Nanobody design against a DUF4224 domain-containing protein

The target was a DUF4224 domain-containing protein from the Brucella/Ochrobactrum group, or possibly one domain of it. The site combined one face of a helix toward its C-terminus with a mostly looped segment near its N-terminus. All structures and effects on binding described here were computed, and none was tested by experiment.

Target sequence: MNSAPQPALIDPRELTPTERKLLREVATYKFYRRRNGWAIPGQGSKVSLRSVDNLSRKHLISDRSECLRLTGVGQMVLAVMQERERAKTERKAAQ

Starting nanobody: QVQLVESGGGLVQAGGSLRLSCAASGSSISRYILGWYRQAPGKQRDFLAVILASGNTFYADSVKGRFTISRDNAKNTAYLQMNSLKVEDTAVYYCAAVRVGRTISEYWGQGTQVTVSS

Predicted starting complex, target first:
Amino acid sequence: MNSAPQPALIDPRELTPTERKLLREVATYKFYRRRNGWAIPGQGSKVSLRSVDNLSRKHLISDRSECLRLTGVGQMVLAVMQERERAKTERKAAQ
Amino acid sequence: QVQLVESGGGLVQAGGSLRLSCAASGSSISRYILGWYRQAPGKQRDFLAVILASGNTFYADSVKGRFTISRDNAKNTAYLQMNSLKVEDTAVYYCAAVRVGRTISEYWGQGTQVTVSS
Repeated sequence: MNSAPQPALIDPRELTPTERKLLREVATYKFYRRRNGWAIPGQGSKVSLRSVDNLSRKHLISDRSECLRLTGVGQMVLAVMQERERAKTERKAAQ
Repeated sequence: QVQLVESGGGLVQAGGSLRLSCAASGSSISRYILGWYRQAPGKQRDFLAVILASGNTFYADSVKGRFTISRDNAKNTAYLQMNSLKVEDTAVYYCAAVRVGRTISEYWGQGTQVTVSS
């Protein structure tokens, strides 16, 4: 009786390149809500509401607070991305 | 496929420490991403910590500085060292393992109860 509900783990390859980039950026920077999207304080850069909505529907980020945050599933998806990049780097170094 | 069994839970006073173990069988964990989660009754499962095959770690803000995830591939075991425990840390603690291949496989243990008394 110890199983707990959770959103399904998504393979990062099902995400668009823009969505994968956004996931990495949310892990690194604090994005705050603006009129036309989300932006880092003191930066002119914004991310589209569509990309945020797509990641939120996939349960990878939360937009319920003043800033974007990774969910637990989002953190695991990011970990998968990082593991694949490490493995790719190891194959190249061994060549 | 890997099977995971958590152990080391129990009753502890606030301010105390516990070390949880997650023993794996069926496959070596050396290529797995390992994680710890917890769930209190009536609440959603919370992310706590993850350790990559590389050894890199990430923590939820609520436990950073108090909890440490580690792995011992030779013993096929993951650990969660929990220090400065608080009553709000009371929950069932779950270990997770994720293997990345052509597909992604995710495995969970059955959980171990941690109860922190004031």

Numbering is sequential along each chain and follows no antibody scheme. In the starting model, the binder's Ile33, Tyr37, Val50, Leu52, Val98 and Val100 covered a hydrophobic patch formed by Met76, Ala79 and Val80 of the target helix, flanked by the binder's Phe47 and Phe58. In CDR3, Val98, Ile104 and Glu106 met target Leu9 in the N-terminal segment. This design was the first lead, and each mutant was made from the current lead and compared with it.

Benchmarked against the current lead, the V50E+V100G mutant ranked far lower for predicted binding. Val50 in CDR2 had rested on target Met76, and Val100 in CDR3 on target Val80 and Arg84. The mutant could not be placed reliably. A carboxylate on the hydrophobic patch and the loss of a packing side chain were both plausible causes.

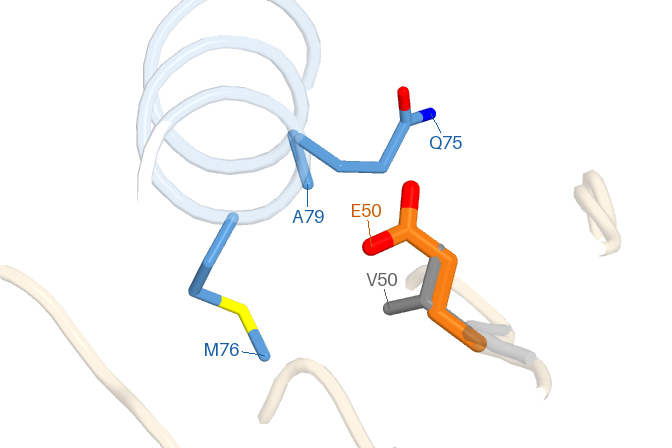
V50E laid onto the earlier design's pose, with the old side chain in gray, the new one in orange, and target Gln75, Met76 and Ala79 in blue. These views use one predicted model apiece and draw its polar contacts as dashes; some don't hold up in repeat predictions, and the text doesn't count them.

The modeled interaction made by the V100F+E106H mutant lost much strength against the current lead. No dependable pose emerged to show what replaced the contacts of Val100 with target Val80 and Arg84, or of Glu106 with target Leu9. Phenylalanine may have been too bulky against the helix, but its effect could not be separated from that of the histidine.

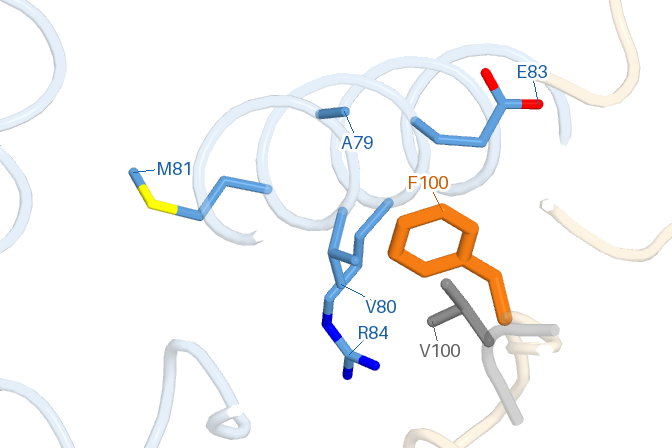
V100F beside target Val80, Glu83 and Arg84.

A53Y+E106F was predicted to be strongly unfavorable for binding. Ala53 in CDR2 had only grazed target Glu83 and Arg86, while Glu106 had lain against target Leu9. The mutant's placement was uncertain, so crowding by one or both aromatic rings remained a guess.

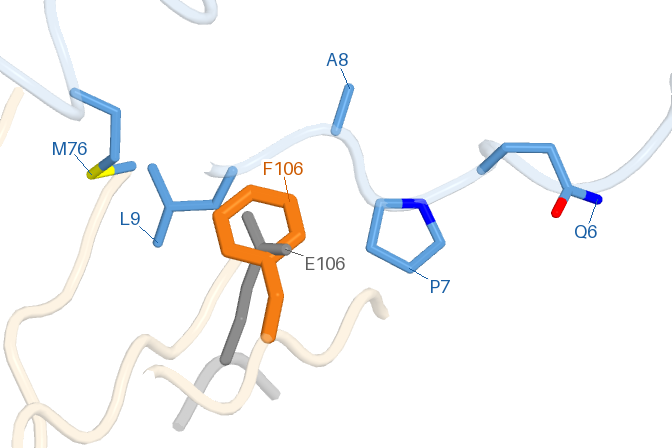
E106F with target Gln6, Pro7, Ala8, Leu9 and Met76.

For F58Y+G101A, the model expected binding to hold at about the same level. Tyr58 in CDR2 kept the packing of phenylalanine against target Gln82 and added a hydrogen bond to it. In CDR3, Gly101 had brushed target Arg13 and Arg84, and alanine brushed only the latter. The new hydrogen bond may have done little more than replace one to water. Neither edit was kept.

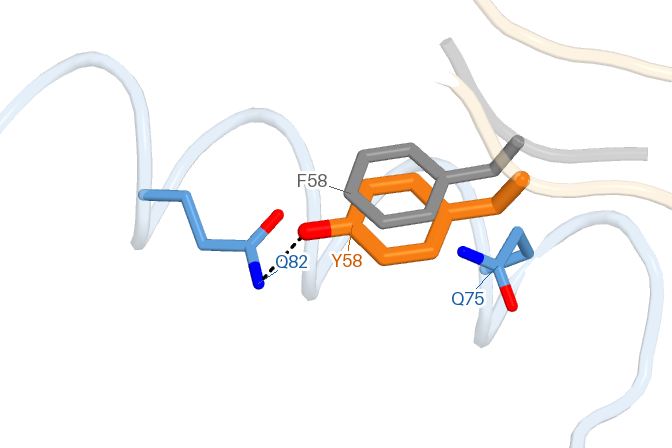
F58Y with target Gln75 and Gln82.

The V98L+V100T+I104L mutant was assessed next, and its predicted binding was far weaker than that of the current lead. The three original CDR3 residues had together covered target Leu9, Asp11, Met76, Val80 and Arg84, spanning both parts of the site. The model found no convincing pose for the mutant. Reshaping three neighbors at once may have spoiled their fit, although each edit was chemically modest.

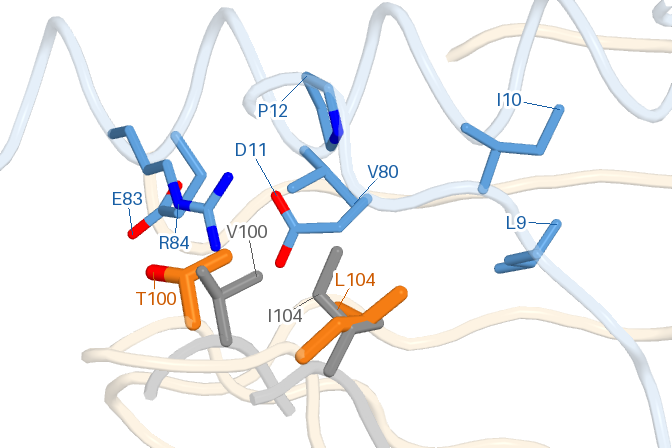
I104L and V100T among target Leu9, Asp11, Val80 and Arg84.

Compared with the current lead, the I104E+E106H mutant ranked far lower for predicted binding. Ile104 had sat among target Leu9, Asp11 and Val80, with the binder's Glu106 also on Leu9. No reliable complex was obtained, but glutamate at 104 would have faced two hydrophobic side chains and a like charge, a probable mismatch. The histidine could also have contributed.

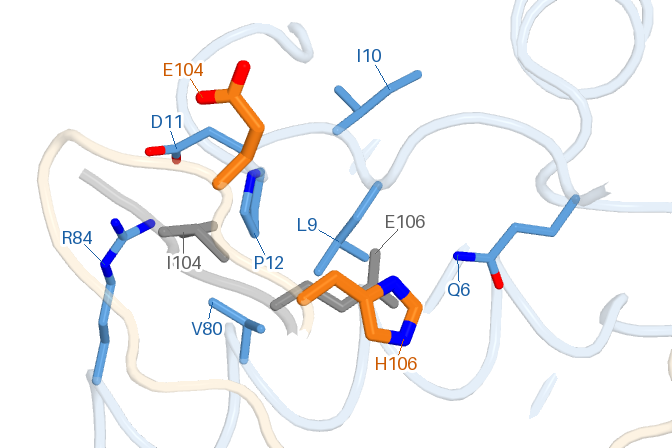
I104E and E106H laid onto the earlier design's pose, near target Gln6, Leu9, Asp11 and Val80.

The modeled interaction made by the N56D+I104L mutant gained strength over the current lead. Leu104 touched target Leu9, Asp11 and Val80 just as isoleucine had, and position 56 in CDR2 had no consistent contact before or after, so the contacts did not explain the gain. Leucine may have fitted better, or aspartate may have been drawn toward the arginines of the target helix. The result also suggested that I104L alone had not caused the triple mutant's loss. Both edits were carried forward.

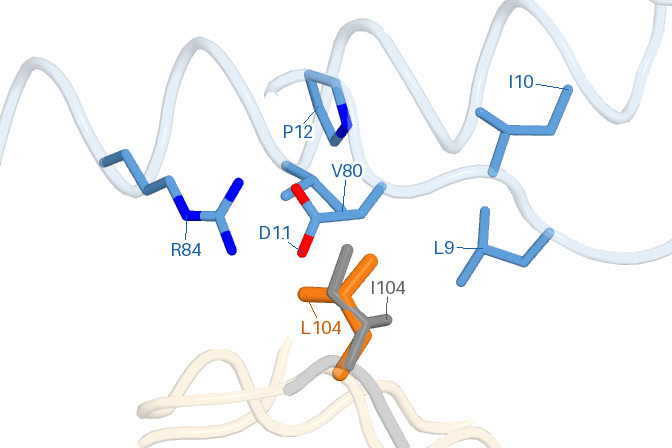
I104L among target Leu9, Asp11 and Val80.

A53T+V100E was predicted to be favorable for binding. In the current lead, Ala53 made a backbone hydrogen bond to target Glu83. Threonine kept it and added both packing and a side-chain hydrogen bond to the same residue. Val100 had lain against target Val80, Glu83 and Arg84, whereas glutamate concentrated on Arg84, lying along it and forming a salt bridge. Both edits gave charged helix residues a complementary partner, which apparently outweighed the loss of a backbone hydrogen bond between binder Arg102 and target Arg13. The pair was kept.

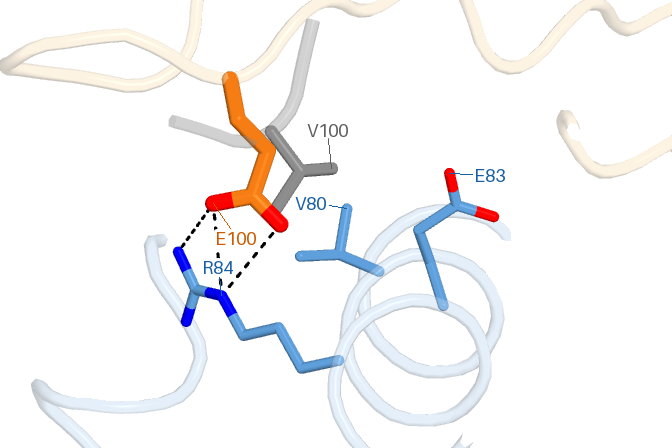
V100E with target Val80, Glu83 and Arg84.

For L52Y+S54Q+L104K, the model expected binding to fall sharply. In CDR2, Leu52 had covered target Ala79 and Gln82 and Ser54 had met target Arg86, while Leu104 had occupied the space by target Leu9, Asp11 and Val80. The mutant had no trustworthy pose. Lysine could in principle pair with that aspartate, but partly burying its charge may have cost more, and either enlarged CDR2 residue could have crowded the helix.

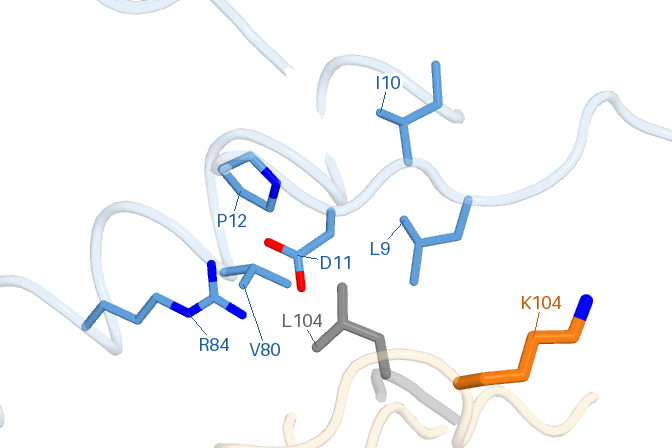
L104K laid onto the earlier design's pose, among target Leu9, Asp11 and Val80.

When the L52G+D56G mutant was assessed, its computed binding was far weaker than that of the current lead. The edits removed the leucine that lay on target Ala79 and Gln82 and an aspartate that only skimmed target Arg86, and the model could no longer settle on a placement. Lost leucine packing was a likely cause, though two glycines may also have loosened CDR2.

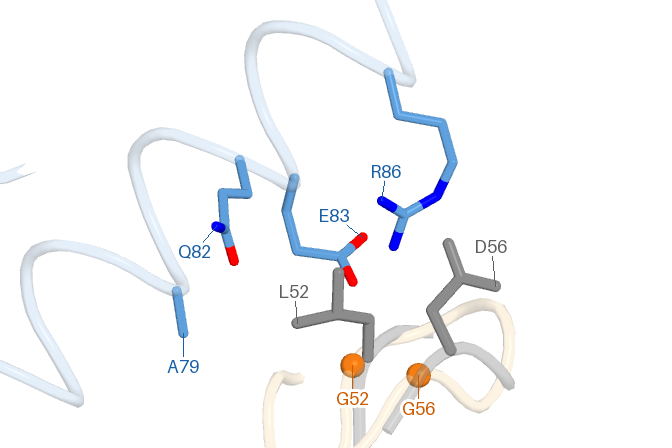
L52G and D56G with target Ala79, Gln82, Glu83 and Arg86.

Benchmarked against the current lead, the S54M+S105Y+E106L mutant ranked higher for predicted binding. Where Ser54 had reached only target Arg86, methionine extended along the helix to Ala87 and Glu90 as well. Position 106 exchanged a glutamate on target Leu9 for a leucine on target Met76, a natural hydrophobic pairing. Ser105 had lacked a stable contact, and tyrosine only grazed target Gln6, Pro7 and Ala8. The pose shifted, and binder Leu104 gained a backbone-to-backbone hydrogen bond with target Leu9. Broader nonpolar packing probably helped, though no single edit could be credited. All three entered the lead.

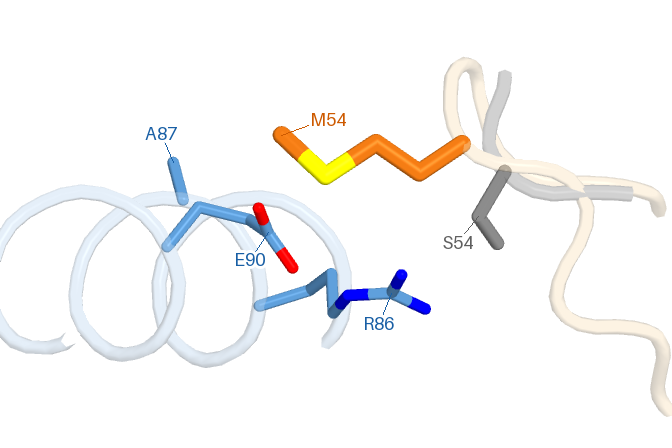
S54M with target Arg86, Ala87 and Glu90.

The modeled interaction made by the I33S+L106I mutant lost a great deal of strength against the current lead. Ile33 in CDR1 had pressed on target Ala79, Val80 and Glu83, and Leu106 on target Met76. The mutant's pose was unresolved. A small polar serine probably left a gap over the middle of the helix, and the branching of isoleucine close to the backbone may have fitted poorly at 106.

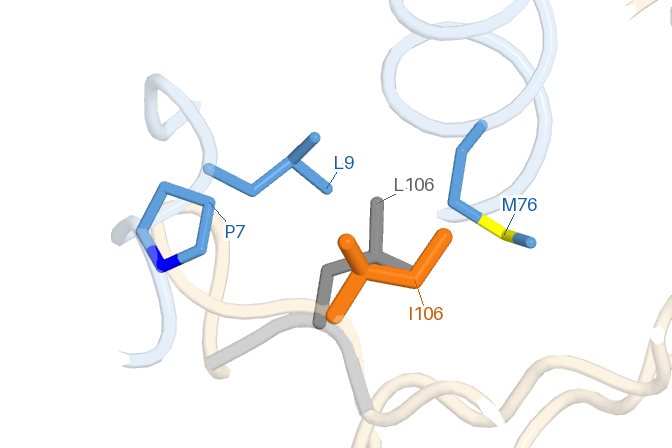
L106I laid onto the earlier design's pose, near target Pro7, Leu9 and Met76.

L52K+F58H was predicted to be unfavorable for binding. Lys52 stayed against target Gln82 and hydrogen-bonded to it, but gave up the leucine's contact with target Ala79. His58 lost the phenylalanine's packing on target Gln82 and only brushed Gln75. Elsewhere, binder Ile33 gained target Met76, but binder Val50 left target Ala79 and binder Met54 left target Ala87 and Glu90. The new contacts apparently did not repay the thinner packing across CDR2.

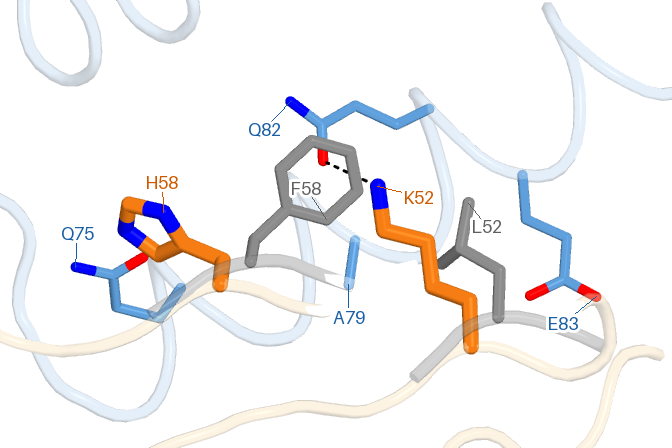
L52K and F58H with target Gln75, Ala79, Gln82 and Glu83.

For L52T+L104F+Y107R, the model expected binding to fall steeply. The edits affected Leu52 on target Ala79 and Gln82, Leu104 on target Leu9, Asp11 and Val80, and Tyr107 on target Gln6. With no credible pose, the cause stayed open. Threonine may have been too short, phenylalanine too large, or arginine a poor substitute for a flat ring.

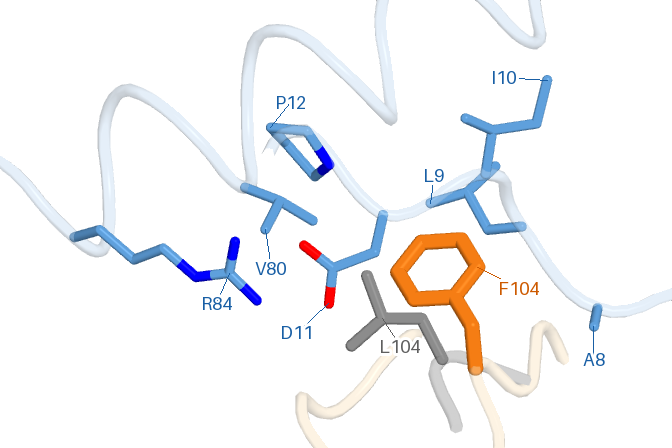
L104F laid onto the earlier design's pose, among target Leu9, Asp11 and Val80.

The M54H+V98L mutant was then assessed, and its predicted binding was weaker than that of the current lead. His54 kept target Arg86 but lost the methionine's reach to Ala87 and Glu90. Leu98 added target Leu9 and Val80 to the valine's contact with Met76, while binder Val50 lost target Ala79. The larger residue at 98 may have propped the surfaces apart, or the reduced coverage at 54 may have dominated.

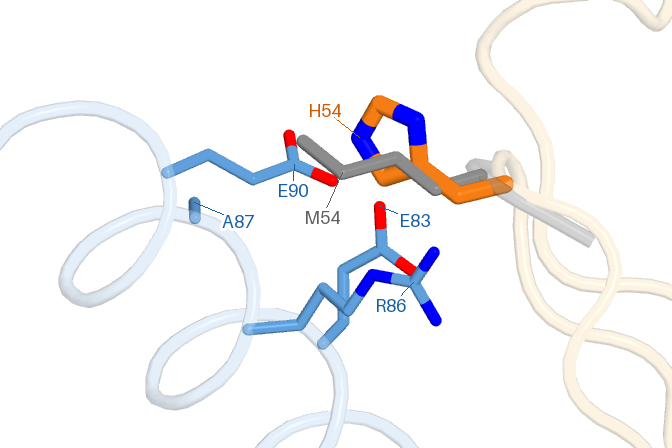
M54H with target Glu83, Arg86, Ala87 and Glu90.

Set against the current lead, the L104I+L106D mutant ranked far lower for predicted binding. Ile104 retained the leucine's contacts with target Leu9, Asp11 and Val80, but the backbone hydrogen bond with Leu9 was gone. Asp106 lay on target Leu9 instead of Met76. New contacts from binder Glu100 to target Val80 and from binder Gln110 to target Met1 did not compensate. A charge in hydrophobic surroundings and the lost backbone pairing were both likely costs.

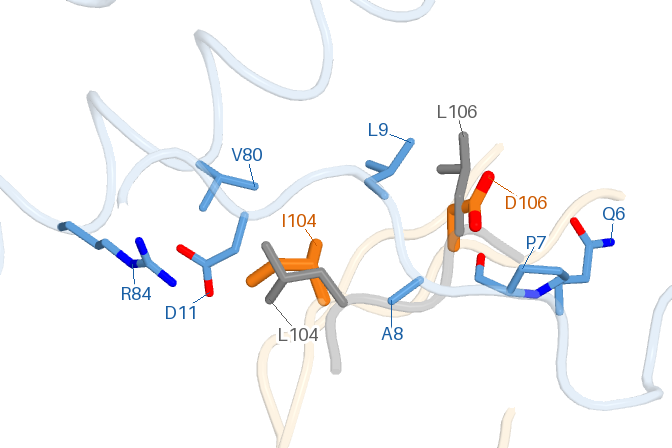
L104I and L106D with target Gln6, Leu9, Asp11 and Val80.

The computed interaction made by the T53G+L104K mutant lost much strength against the current lead. Thr53 had been hydrogen-bonded to target Glu83, and Leu104 had paired with the backbone of target Leu9 while touching that residue, Asp11 and Val80. The model could not position the mutant with confidence. Lysine at 104 again accompanied a large loss, although removing the threonine side chain offered a second explanation.

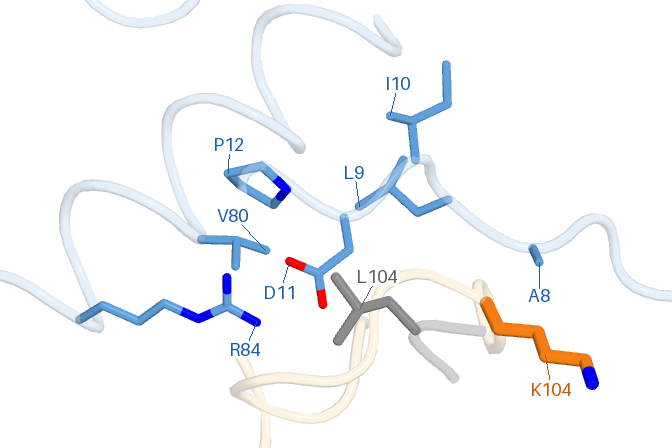
L104K laid onto the earlier design's pose, near target Ala8, Leu9, Asp11 and Val80.

I33L+T53D was predicted to be strongly unfavorable for binding. Both original residues had contacted target Glu83, Thr53 with hydrogen bonds and Ile33 with packing that extended to target Ala79 and Val80. No reliable pose remained. Aspartate would have replaced a hydrogen-bond donor with a like charge beside that glutamate, and leucine may not have reproduced the shape of isoleucine.

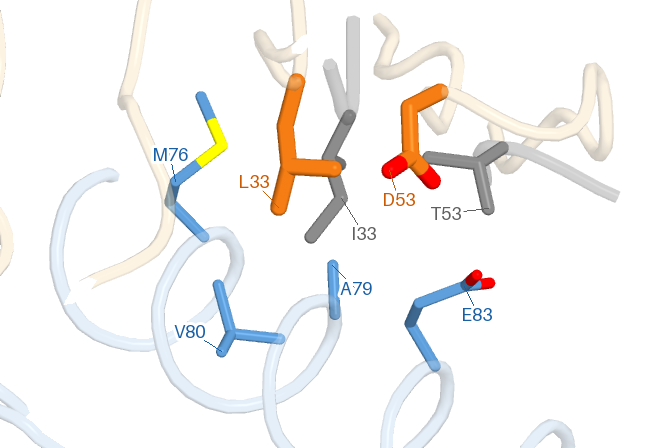
I33L and T53D with target Met76, Ala79, Val80 and Glu83.

The best design overall carried A53T+S54M+N56D+V100E+I104L+S105Y+E106L. It ranked far above the starting nanobody for predicted binding, and its interface was modeled with confidence.

Final sequence: QVQLVESGGGLVQAGGSLRLSCAASGSSISRYILGWYRQAPGKQRDFLAVILTMGDTFYADSVKGRFTISRDNAKNTAYLQMNSLKVEDTAVYYCAAVREGRTLYLYWGQGTQVTVSS

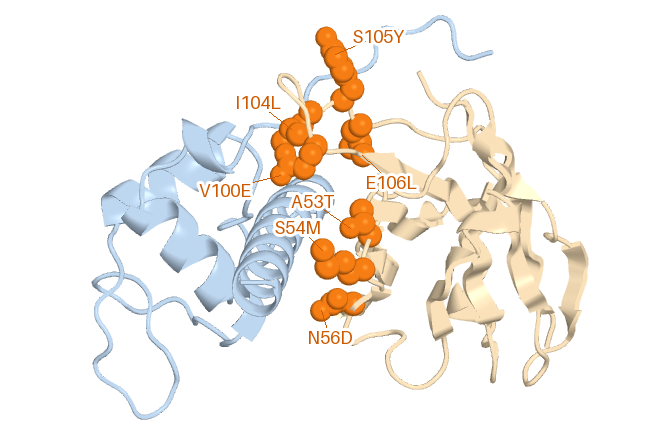
The whole final complex, with the target in pale blue, the binder in pale orange, and side chains that differ from the start as orange spheres.

The predictions favored a binder that covered the target's Leu9, Met76, Ala79 and Val80 with medium-sized aliphatic side chains, here Ile33, Val50, Leu52, Val98, Leu104 and Leu106. Leu104 linked the two parts of the site and paired with the backbone of target Leu9. Aromatic binder residues lined the border, with Tyr37 on target Gly72 and Met76, Phe47 on target Gln75, Phe58 on target Gln82 and Tyr107 on target Gln6. Tyrosine also appeared tolerable at 58.

Along the charged part of the helix, the predictions favored a small hydrogen-bond donor at binder position 53 for target Glu83, an acid at 100 for target Arg84, and a long, flexible side chain at 54 across target Arg86, Ala87 and Glu90. The final model also showed salt bridges from binder Asp56 to target Arg86 and from binder Asp61 to target Lys30. The changes to avoid, on these predictions, were charges at binder positions 50, 52 and 104, aspartate at 53 or 106, smaller residues at 33 or 52, and aromatic rings at 52, 53, 100 or 104. Even leucine at 33 or 98 appeared only in mutants that ranked lower. Because every mutant combined edits, each of these single-position preferences remained an inference.